The target is a DinB family protein from an Ignavibacteria bacterium, possibly one domain of a longer chain: MAAKFRKGVKGALLDEYQNAVNDLKKNISDINETDLKIISGHKTSNKDCVSVQSVLTHVVLCGYNYMTMIDIHKGNSDSPWPKRVFFNTIKEYNSALDRMFDHTVKTFDKVAESEMYEPDPAKKILTGWGQLYDYEQLMEHAIVHISRHRRQIQKFIQDRK
The starting binder is a minibinder of 73 residues: MSEKERRIREEAEEFLADFERIREVIRLNLELENVENIEEYLERFEENFKGFSVASFIKDLKAELDDYGGEDV

A model of the two together, with the target as the first chain:
């Protein structure tokens, strides 16, 4: 089913996250298997960000991590953390990004519009990096995170030329 | 200004632009639904943006830039 206008603040954030996923998919559409795995010429010690492949795996992993945070916060304390998965083709990464977004939609089907905003710090998610987020903030983080990594990938591709 | 400081400023500008785009998408969706209290929702978003916080963004960006020119792994 094609993407549709969604209602409310929850809907607006899901629509914008979908746009961010689609923008990433557009920006990687011409990358072949060889280019996917090229180690960047950037001087970095972060192994998760050394290639287009590793950045895409990181983006997919984080997208699932955010939903696990919500699942746990809503009382499913046994929800398993996602595992890092590397793929060898852009087609596989496109499918993984689509599955990640579909999972996000399914998670937010369980979240009421009124639950998106929570001003009480004691009722927020304590993220693994030490920040207190409500669900709106977590979605905003997710959107900005994937957009930042899209720009990182653009820079990797530019630096190869 | 150092290269690290320039990159932090550039990424901060992109971060703010991303948030302004999110705010505009929210406004558009609420306008299309004829929500009467759009300005109250936008004020809520601005308060969440303040609480979401430059500190979280700067922390993530510094970790990335420290790998670019920081300590060895």
């Amino acid at each position: 089913m094609a993407a549709k206008f969604r209602k409310g603040v929850k809907g607006a954030l899901l629509d914008e996250y979908q746009n961010a996923v689609n923008d990433l998919k557009k920006n990687i559409s011409d990358i072949n298997e060889t280019d996917l795995k090229i180690i960047s010429g950037h001087k970095t010690s972060n192994k998760d960000c050394v290639s287009v492949q590793s950045v895409l795996t990181h983006v997919v992993l984080c997208g699932y991590n955010y939903m696990t945070m919500i699942d746990i916060h809503k009382g499913n304390s046994d929800s398993p953390w996602p595992k890092r998965v590397f793929f060898n083709t852009i087609k596989e990464y496109n499918s993984a990004l689509d599955r990640m977004f579909d999972h996000t939609v399914k998670t937010f089907d369980k979240v009421a519009e009124s639950e998106m905003y929570e001003p009480d710090p004691a009722k927020k998610i304590l993220t693994g990096w030490g920040q207190l987020y409500d669900y709106e903030q977590l979605m905003e983080h997710a959107i900005v995170h994937i957009s930042r990594h899209r720009r990182q990938i653009q820079k990797f591709i530019q630096d190869r030329k | 200004m150092s290269e690290k400081e320039r990159r932090i400023r550039e990424e901060a500008e992109e971060f703010l632009a991303d948030f302004e785009r999110i705010r505009e998408v929210i406004r558009l969706n609420l306008e299309l639904e004829n929500v009467e209290n759009i300005e109250e929702y936008l004020e809520r978003f601005e308060e969440n943006f303040k609480g979401f916080s430059v500190a979280s963004f700067i922390k993530d960006l510094k970790a990335e830039l420290d790998d670019y020119g920081g300590e060895d792994v």

The binding site on the target was mostly helical. Target residues E136, E140, V144, R148, R151 and K155 offered a stripe of mixed character, with acids at one end, a greasy middle and bases at the other end. Around it lay V9, A12, L13 and E16, the loop from F5 to G8, the strand residues Q131 and Y133, and the loop residues K43 and W129. The binder met this surface with two long helices, helix 1 and helix 3, joined by the short helix 2. In the starting model, the binder's E11 and D18 formed salt bridges with the target's R151, while its F15, F19, F45 and F52 supplied much of the packing. Each variant below was built on the best design so far, called the template. All structures and outcomes here are computed, not measured, so real experiments could disagree with them.

The first variant carried E33Y + F52S. In the template, E33, near the end of helix 1, packed against the target's K7 and its side chain hydrogen-bonded to the backbone of G8. F52, in helix 3, packed on Y133 and Q137. In this binder, E33Y + F52S was predicted to reduce binding by a large margin, and the template stayed as it was. The model gave no reliable placement for the new side chains. Serine is much smaller than phenylalanine and has no ring, so lost packing may have contributed.

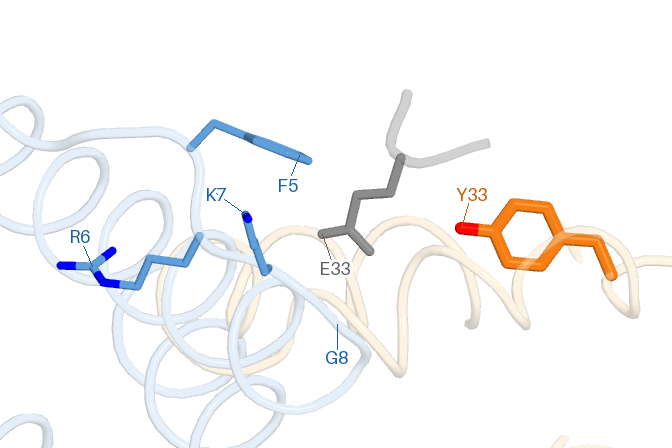
This close-up shows E33Y, with the old side chain in gray, the new one in orange and the target's F5, R6, K7 and G8 in blue. Only one of the repeated predictions is pictured each time, with dashes for its possible hydrogen bonds; the description keeps to bonds found in a majority of the models.

The next variant joined E14Q + F52H. E14, in helix 1, lay against the target's R151, and F52 packed on Y133 and Q137 as before. The pair was predicted to improve affinity for the target, a plain gain, and both substitutions were carried into a new template. Q14 still packed on R151. H52 hydrogen-bonded to Y133 and E140 and also packed on Q137 and H141. The whole pose shifted, and the binder's F57 now reached V144. Histidine is both aromatic and polar, which probably suited this mixed patch, though the two substitutions were not tested apart.

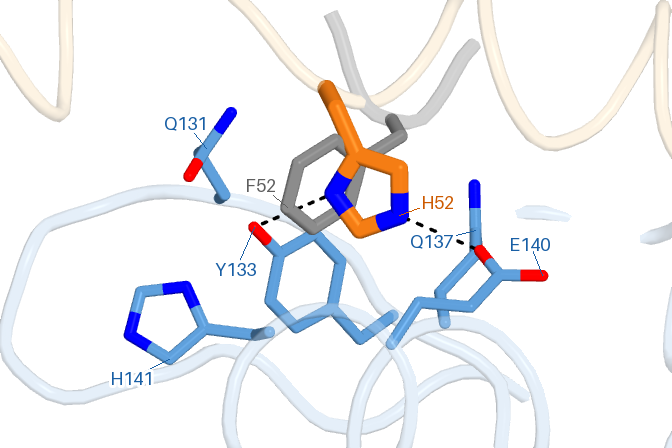
F52H is shown beside the target residues Q131, Y133, Q137, E140 and H141.

I22L + F57L + L61F + G69T came next. I22, in helix 1, packed on the target's E140 and I143, and F57, in helix 3, on H141 and V144. L61 only grazed R148, and G69, in the tail, had no lasting contact. Next to the template, this variant was predicted to bind the target much worse, so none of the four was kept. No trustworthy interface was modelled. Leucine lacks the ring of phenylalanine, so F57L may have cost packing, but the group cannot be untangled.

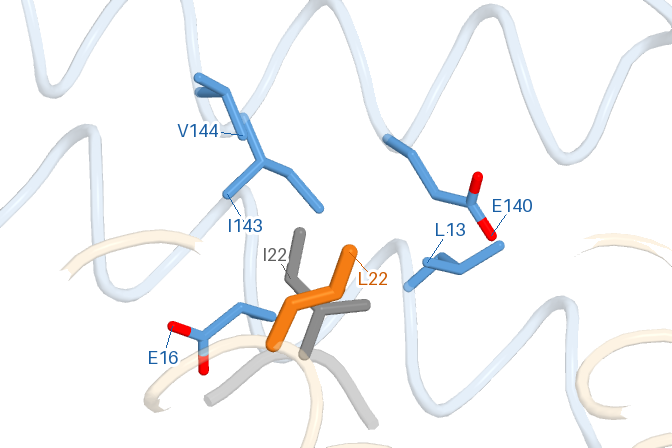
I22L is shown with the target residues L13, E16, E140, I143 and V144.

Another variant changed only the tail, with Y68E + V73F. Y68 made no steady contact with the target, and V73 lightly touched C62 and W129. The complex formed by the target and the binder bearing Y68E + V73F was predicted to be looser than with the template, which stayed in place. Yet the contacts had grown: the backbone of E68 hydrogen-bonded to S45, the backbone of F73 to Y66 and H141, and the F73 ring packed on W129. These contacts do not explain the loss.

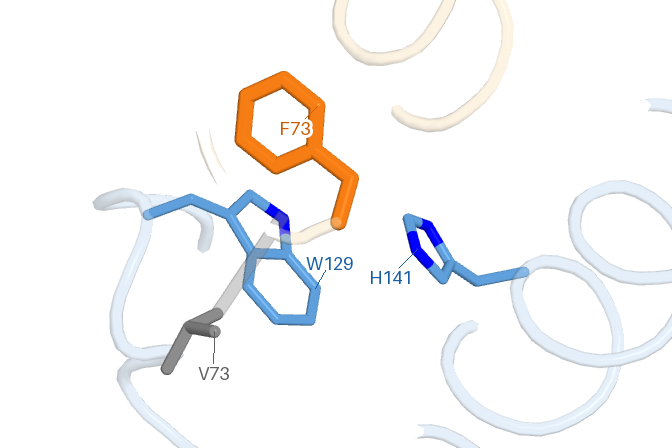
V73F is shown with the target residues W129 and H141.

D18A + R21Q + S56I + V73D was then tried. D18, in helix 1, packed on the target's V144 and formed a salt bridge with R151. R21, also in helix 1, paired with E16, S56 in helix 3 hydrogen-bonded to Q131, and V73 brushed C62 and W129. In this binder, the four together were predicted to reduce binding strongly, and all were dropped. The new side chains could not be placed with confidence. Alanine and glutamine carry no charge, so the loss of two salt bridges is a plausible cause.

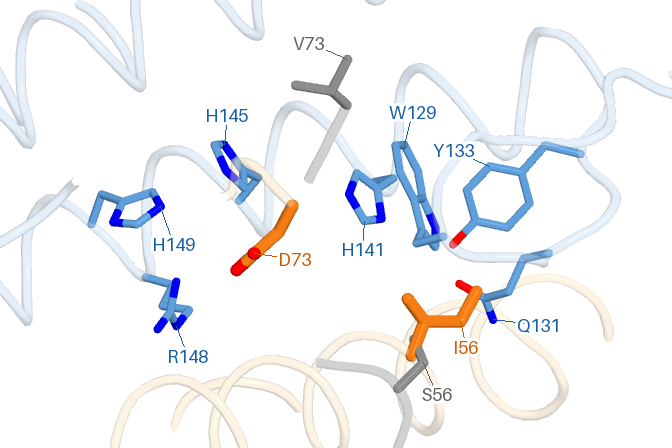
V73D and S56I are shown with nearby target residues, including W129, Q131, Y133 and H141.

The following variant combined D18F + E33G. D18 had the same roles as above, and E33 still packed on the target's K7 and hydrogen-bonded to the backbone of G8. This pair was predicted to weaken affinity for the target greatly, and the template was unchanged. Again no dependable pose emerged. Neither new residue carries a charge, so neither could replace the acid it displaced, which may be why the variant fell.

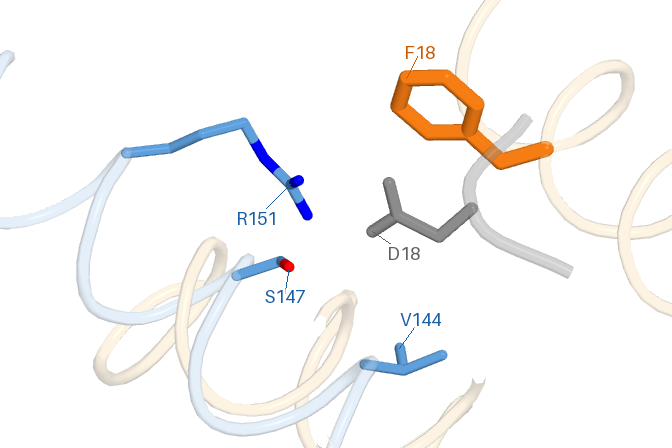
D18F is shown with the target residues V144, S147 and R151.

F15L + N48T + Y68E + D72P spread its substitutions along the chain. F15, in helix 1, packed on the target's V144 and R148. N48, at the start of helix 3, packed on Y117 and Q137, and hydrogen-bonded to D134 and E136 through its side chain and to Q137 through its backbone. Y68 touched nothing steadily, and D72 grazed H58, C62 and W129. Next to the template, this variant was predicted to bind the target better, and all four substitutions entered a new template. L15 made only light contact with V144, R148 and R151, E68 brushed K43, and T48 and P72 had no steady contact. Elsewhere, the binder's R23 gained a salt bridge with E140, F45 packed on Y117 and F57 on R148, while H52 lost its contacts with Y133 and Q137. The changed positions themselves do not account for the gain.

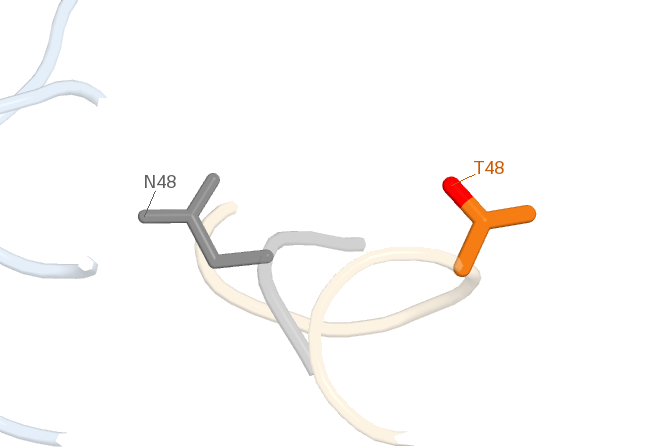
N48T is shown alone, as no target residue lies close enough to be drawn.

Q14S + D18I + F45I + F49R was built on that template. Q14 packed on the target's R151, and D18 kept its salt bridge with R151 and its packing on V144. F45, in helix 2, packed on V9, Y117 and E136, and F49, in helix 3, on Y133, Q137 and E140. The complex with this variant was predicted to be far looser than with the template, which was kept. S14 hydrogen-bonded to R151, but I18 and I45 made only light contacts and R49 packed on E140 alone. The binder's R23 also lost its salt bridge with E140. Losing two aromatic rings and an acid together probably hurt.

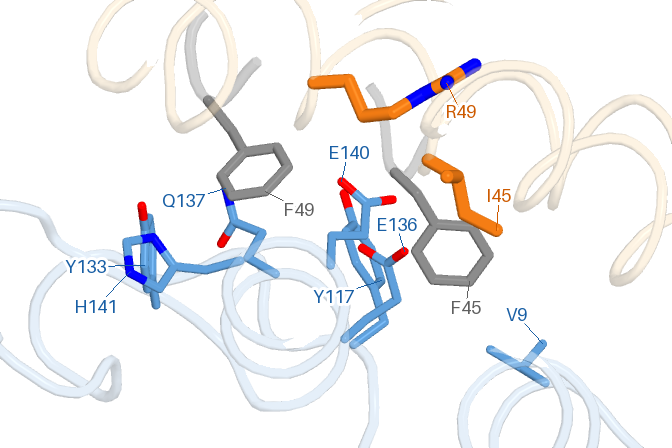
F45I and F49R are shown with target residues including V9, Y117, Y133, E136 and E140.

A further variant held D18A + V25I + F49W + E68I. D18 and F49 had the contacts just described, V25 in helix 1 packed on the target's E16, and E68 brushed K43. In this binder, the group was predicted to reduce binding, a plain loss, and nothing was carried forward. I25 and W49 kept the contacts of the residues they replaced, whereas A18 only grazed V144 and I68 touched nothing steadily. R23 again lost E140. Alanine cannot pair with R151, which may explain part of the drop.

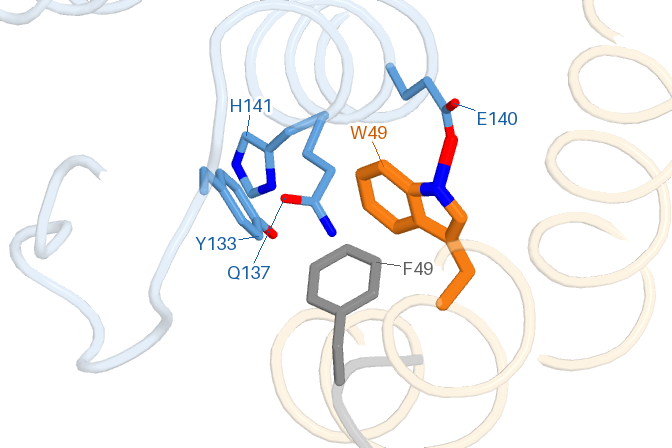
F49W is shown with the target residues Y133, Q137, E140 and H141.

F45P + S53L + F57L + V73F followed. F45 packed on the target's V9, Y117 and E136, and S53, in helix 3, hydrogen-bonded to H141. F57 packed on H141, V144, H145 and R148, and V73 on W129. These substitutions were predicted to weaken affinity for the target severely, and the template stood. P45 lost all steady contact, L53 packed on H141, L57 kept only V144, and F73 touched C62 and W129 lightly. The loss of two aromatic rings is a likely contributor.

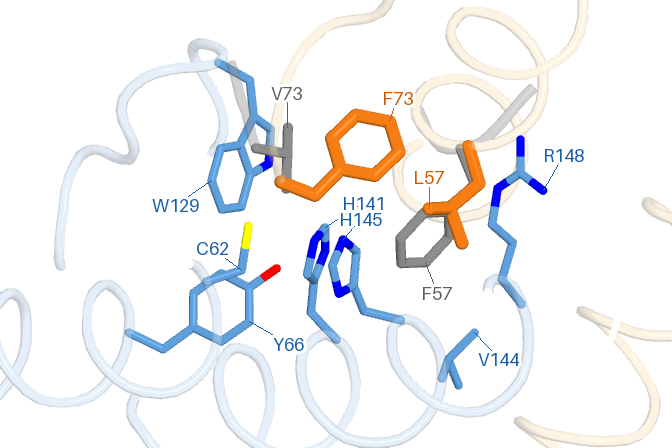
V73F and F57L are shown with target residues including W129, H141, V144 and R148.

I38A + D66G changed two residues, in helix 2 and helix 3, that made no steady contact with the target. Next to the template, this variant was predicted to bind the target much worse, and it was set aside. A38 still touched nothing, and G66 brushed T44. Elsewhere, the binder's R7 and R44 gained salt bridges with D159 and E136, but R23 lost E140 and N29 lost its hydrogen bond to the backbone of R6. The contacts give no clear reason. Glycine is flexible and tends to weaken helices, so the binder's own fold may have suffered.

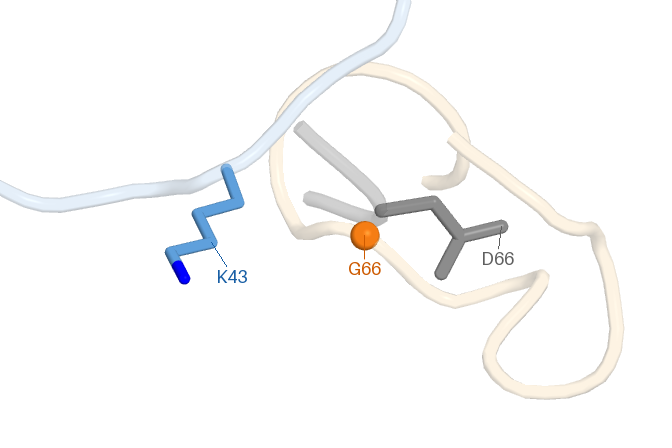
D66G is shown with the target residue K43.

L15F + F45M + F49M + S53M came after it. L15 lightly touched the target's V144, R148 and R151, while F45, F49 and S53 had the contacts already described. The complex with this variant was predicted to be looser than with the template, a plain loss, so the template remained. F15 packed on V144 and R148, and M53 on Y133, Q137, E140 and H141. M45, however, kept only E136, and M49 lost its steady contacts. Methionine is greasy but has no ring, which may have made it a poor stand-in for phenylalanine.

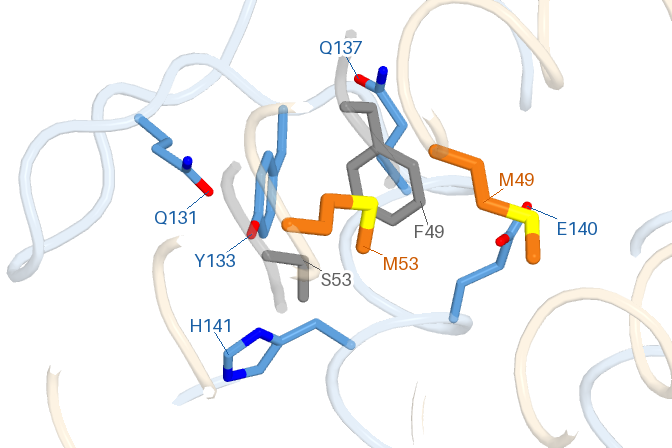
S53M and F49M are shown with the target residues Q131, Y133, Q137, E140 and H141.

E11L + D18K + V25M + G69A altered three positions in helix 1 and one in the tail. E11 and D18 both formed salt bridges with the target's R151, V25 packed on E16, and G69 brushed N46. In this binder, the set was predicted to reduce binding drastically, and none of it was kept. The interface could not be modelled with confidence. Lysine has the same charge as R151, so repulsion where there had been attraction is a reasonable inference.

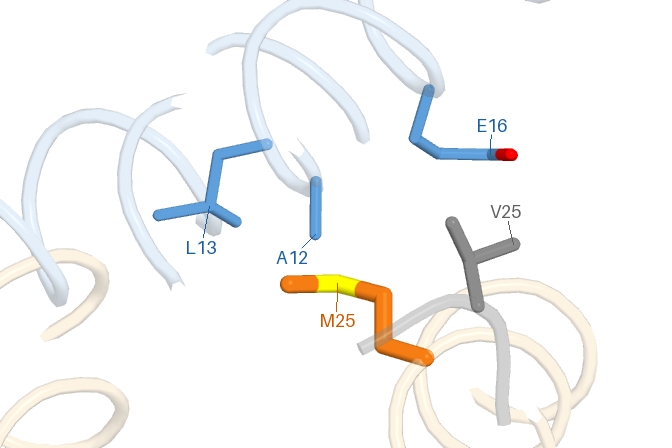
V25M is shown with the target residues A12, L13 and E16.

L15I + R44E was a smaller change. L15 made its light contacts with V144, R148 and R151, and R44, in helix 2, packed on the target's Y117. The pair was predicted to weaken affinity for the target by a wide margin, leaving the template as it was. Locally the contacts looked sound: I15 packed on V144, and E44 packed on and hydrogen-bonded to Y117. The target's E136 is nearby, however, and had paired with R44 in the starting design, so an added negative charge may have been unwelcome.

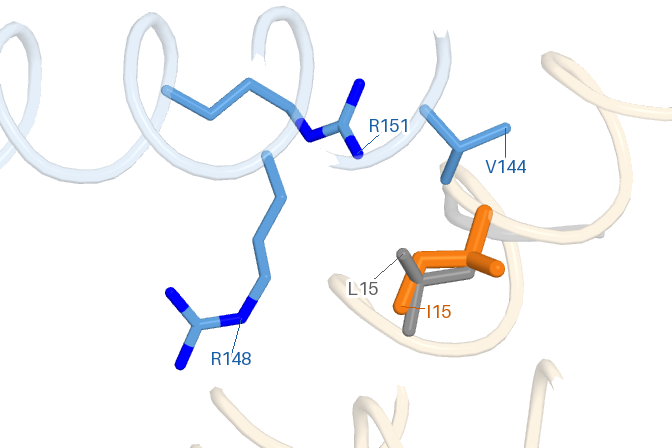
L15I is shown with the target residues V144, R148 and R151.

E11R + F19A + R23Y + E64R touched four contact residues. E11 paired with the target's R151, F19 packed on E140 and V144, and R23 paired with E140. E64, in helix 3, packed on C49, formed a salt bridge with R148 and hydrogen-bonded to Q152. Next to the template, this variant was predicted to bind the target far worse, and it was discarded. No new contact could be trusted. Two arginines had replaced acids that faced target arginines, so charge repulsion is a likely factor.

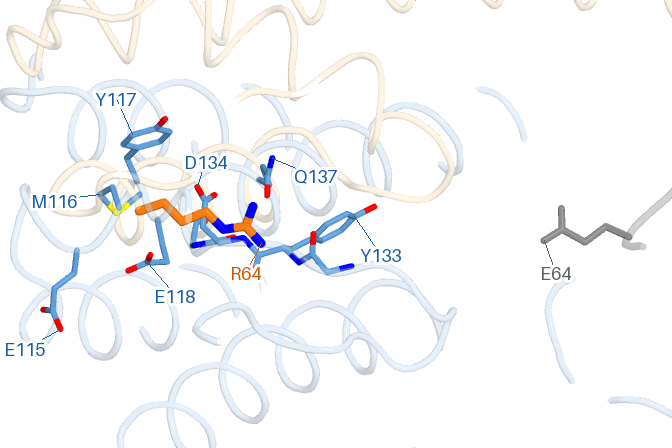
E64R is shown with nearby target residues, including Y117, Y133, D134 and Q137.

F57Y + D67R was tried next. F57 packed on the target's H141, V144, H145 and R148, and D67, in the tail, on K43. The complex with this variant was predicted to be much looser than with the template, which was retained. The pose shifted, Y57 lost all steady contact and R67 only brushed S45. R44 gained a salt bridge with E136, but D18, F19 and I22 each lost packing on the target's central helix. Arginine in place of an acid near K43 may have helped push the pose away.

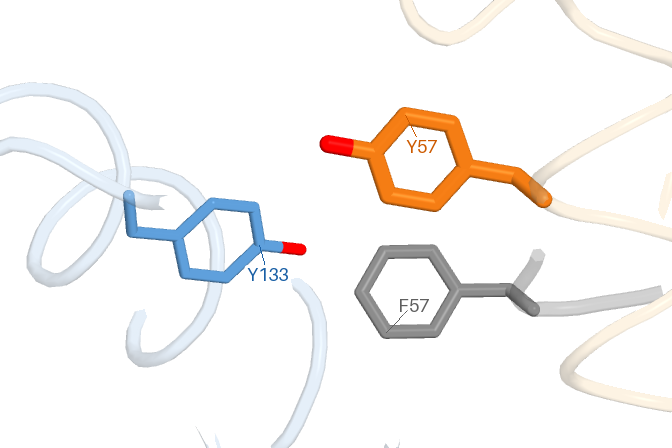
F57Y is shown with the target residue Y133.

L15V + F45L + S53E + E64L again mixed helices. L15 touched V144, R148 and R151 lightly, F45 packed on V9, Y117 and E136, S53 hydrogen-bonded to H141, and E64 held R148, C49 and Q152. In this binder, the four were predicted to reduce binding heavily, and the template was unchanged. No reliable pose was found. Leucine cannot form a salt bridge with R148, so E64L may have contributed.

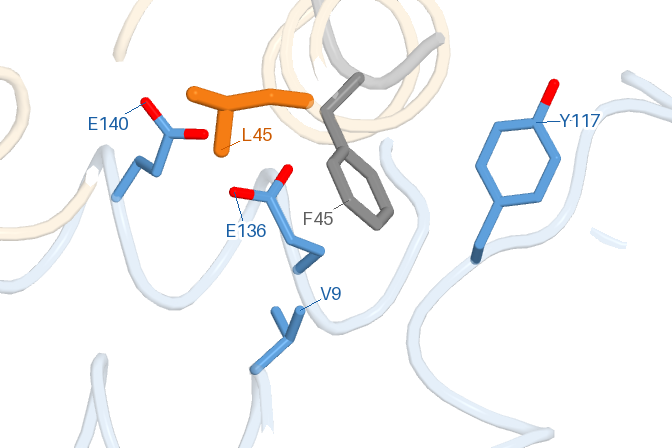
F45L is shown with the target residues V9, Y117, E136 and E140.

The best design overall was therefore the template carrying E14Q + F52H + F15L + N48T + Y68E + D72P, predicted to bind far better than the starting binder: MSEKERRIREEAEQLLADFERIREVIRLNLELENVENIEEYLERFEETFKGHSVASFIKDLKAELDDEGGEPV

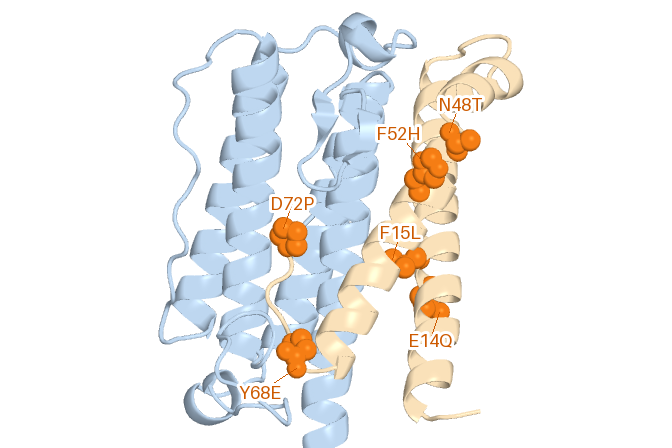
The whole complex is shown with the target in pale blue, the binder in pale orange and the side chains that differ from the start as orange spheres.

For this target, the predictions favor a binder that matches charge at both ends of the central helix. Acids at 11, 18 and 64 faced the target's R151 and R148, and every variant that replaced one of them fell, whether with a neutral or a basic residue. Bases at 23 and 44 suited E140 and E136. Each of these substitutions came with others, so the cost of any single one remains uncertain.

Between the charges, the predictions favor aromatic rings. Phenylalanine at 45, 49 and 57 outperformed every replacement tried, always in company. Even F49W fell while keeping its contacts, so a ring alone is no guarantee. Position 52 sat in a more polar setting, where histidine came with a gain and serine with a loss. Position 15 was less simple: leucine arrived in a winning group, and phenylalanine, isoleucine and valine all appeared in losing ones.

Smaller roles mattered too. The predictions favor keeping glutamate at 33 for the loop around K7 and G8, serine at 53 beside H141, and valine at 25 near E16. They advise against basic residues facing R148, R151 or K43, and against trading several contact residues at once. They also suggest caution with residues that never touch the target, since I38A + D66G fell heavily. Finally, added contacts are not proof of a better binder: V73F gained them in one losing variant, while the F15L group gave some up and still came out ahead.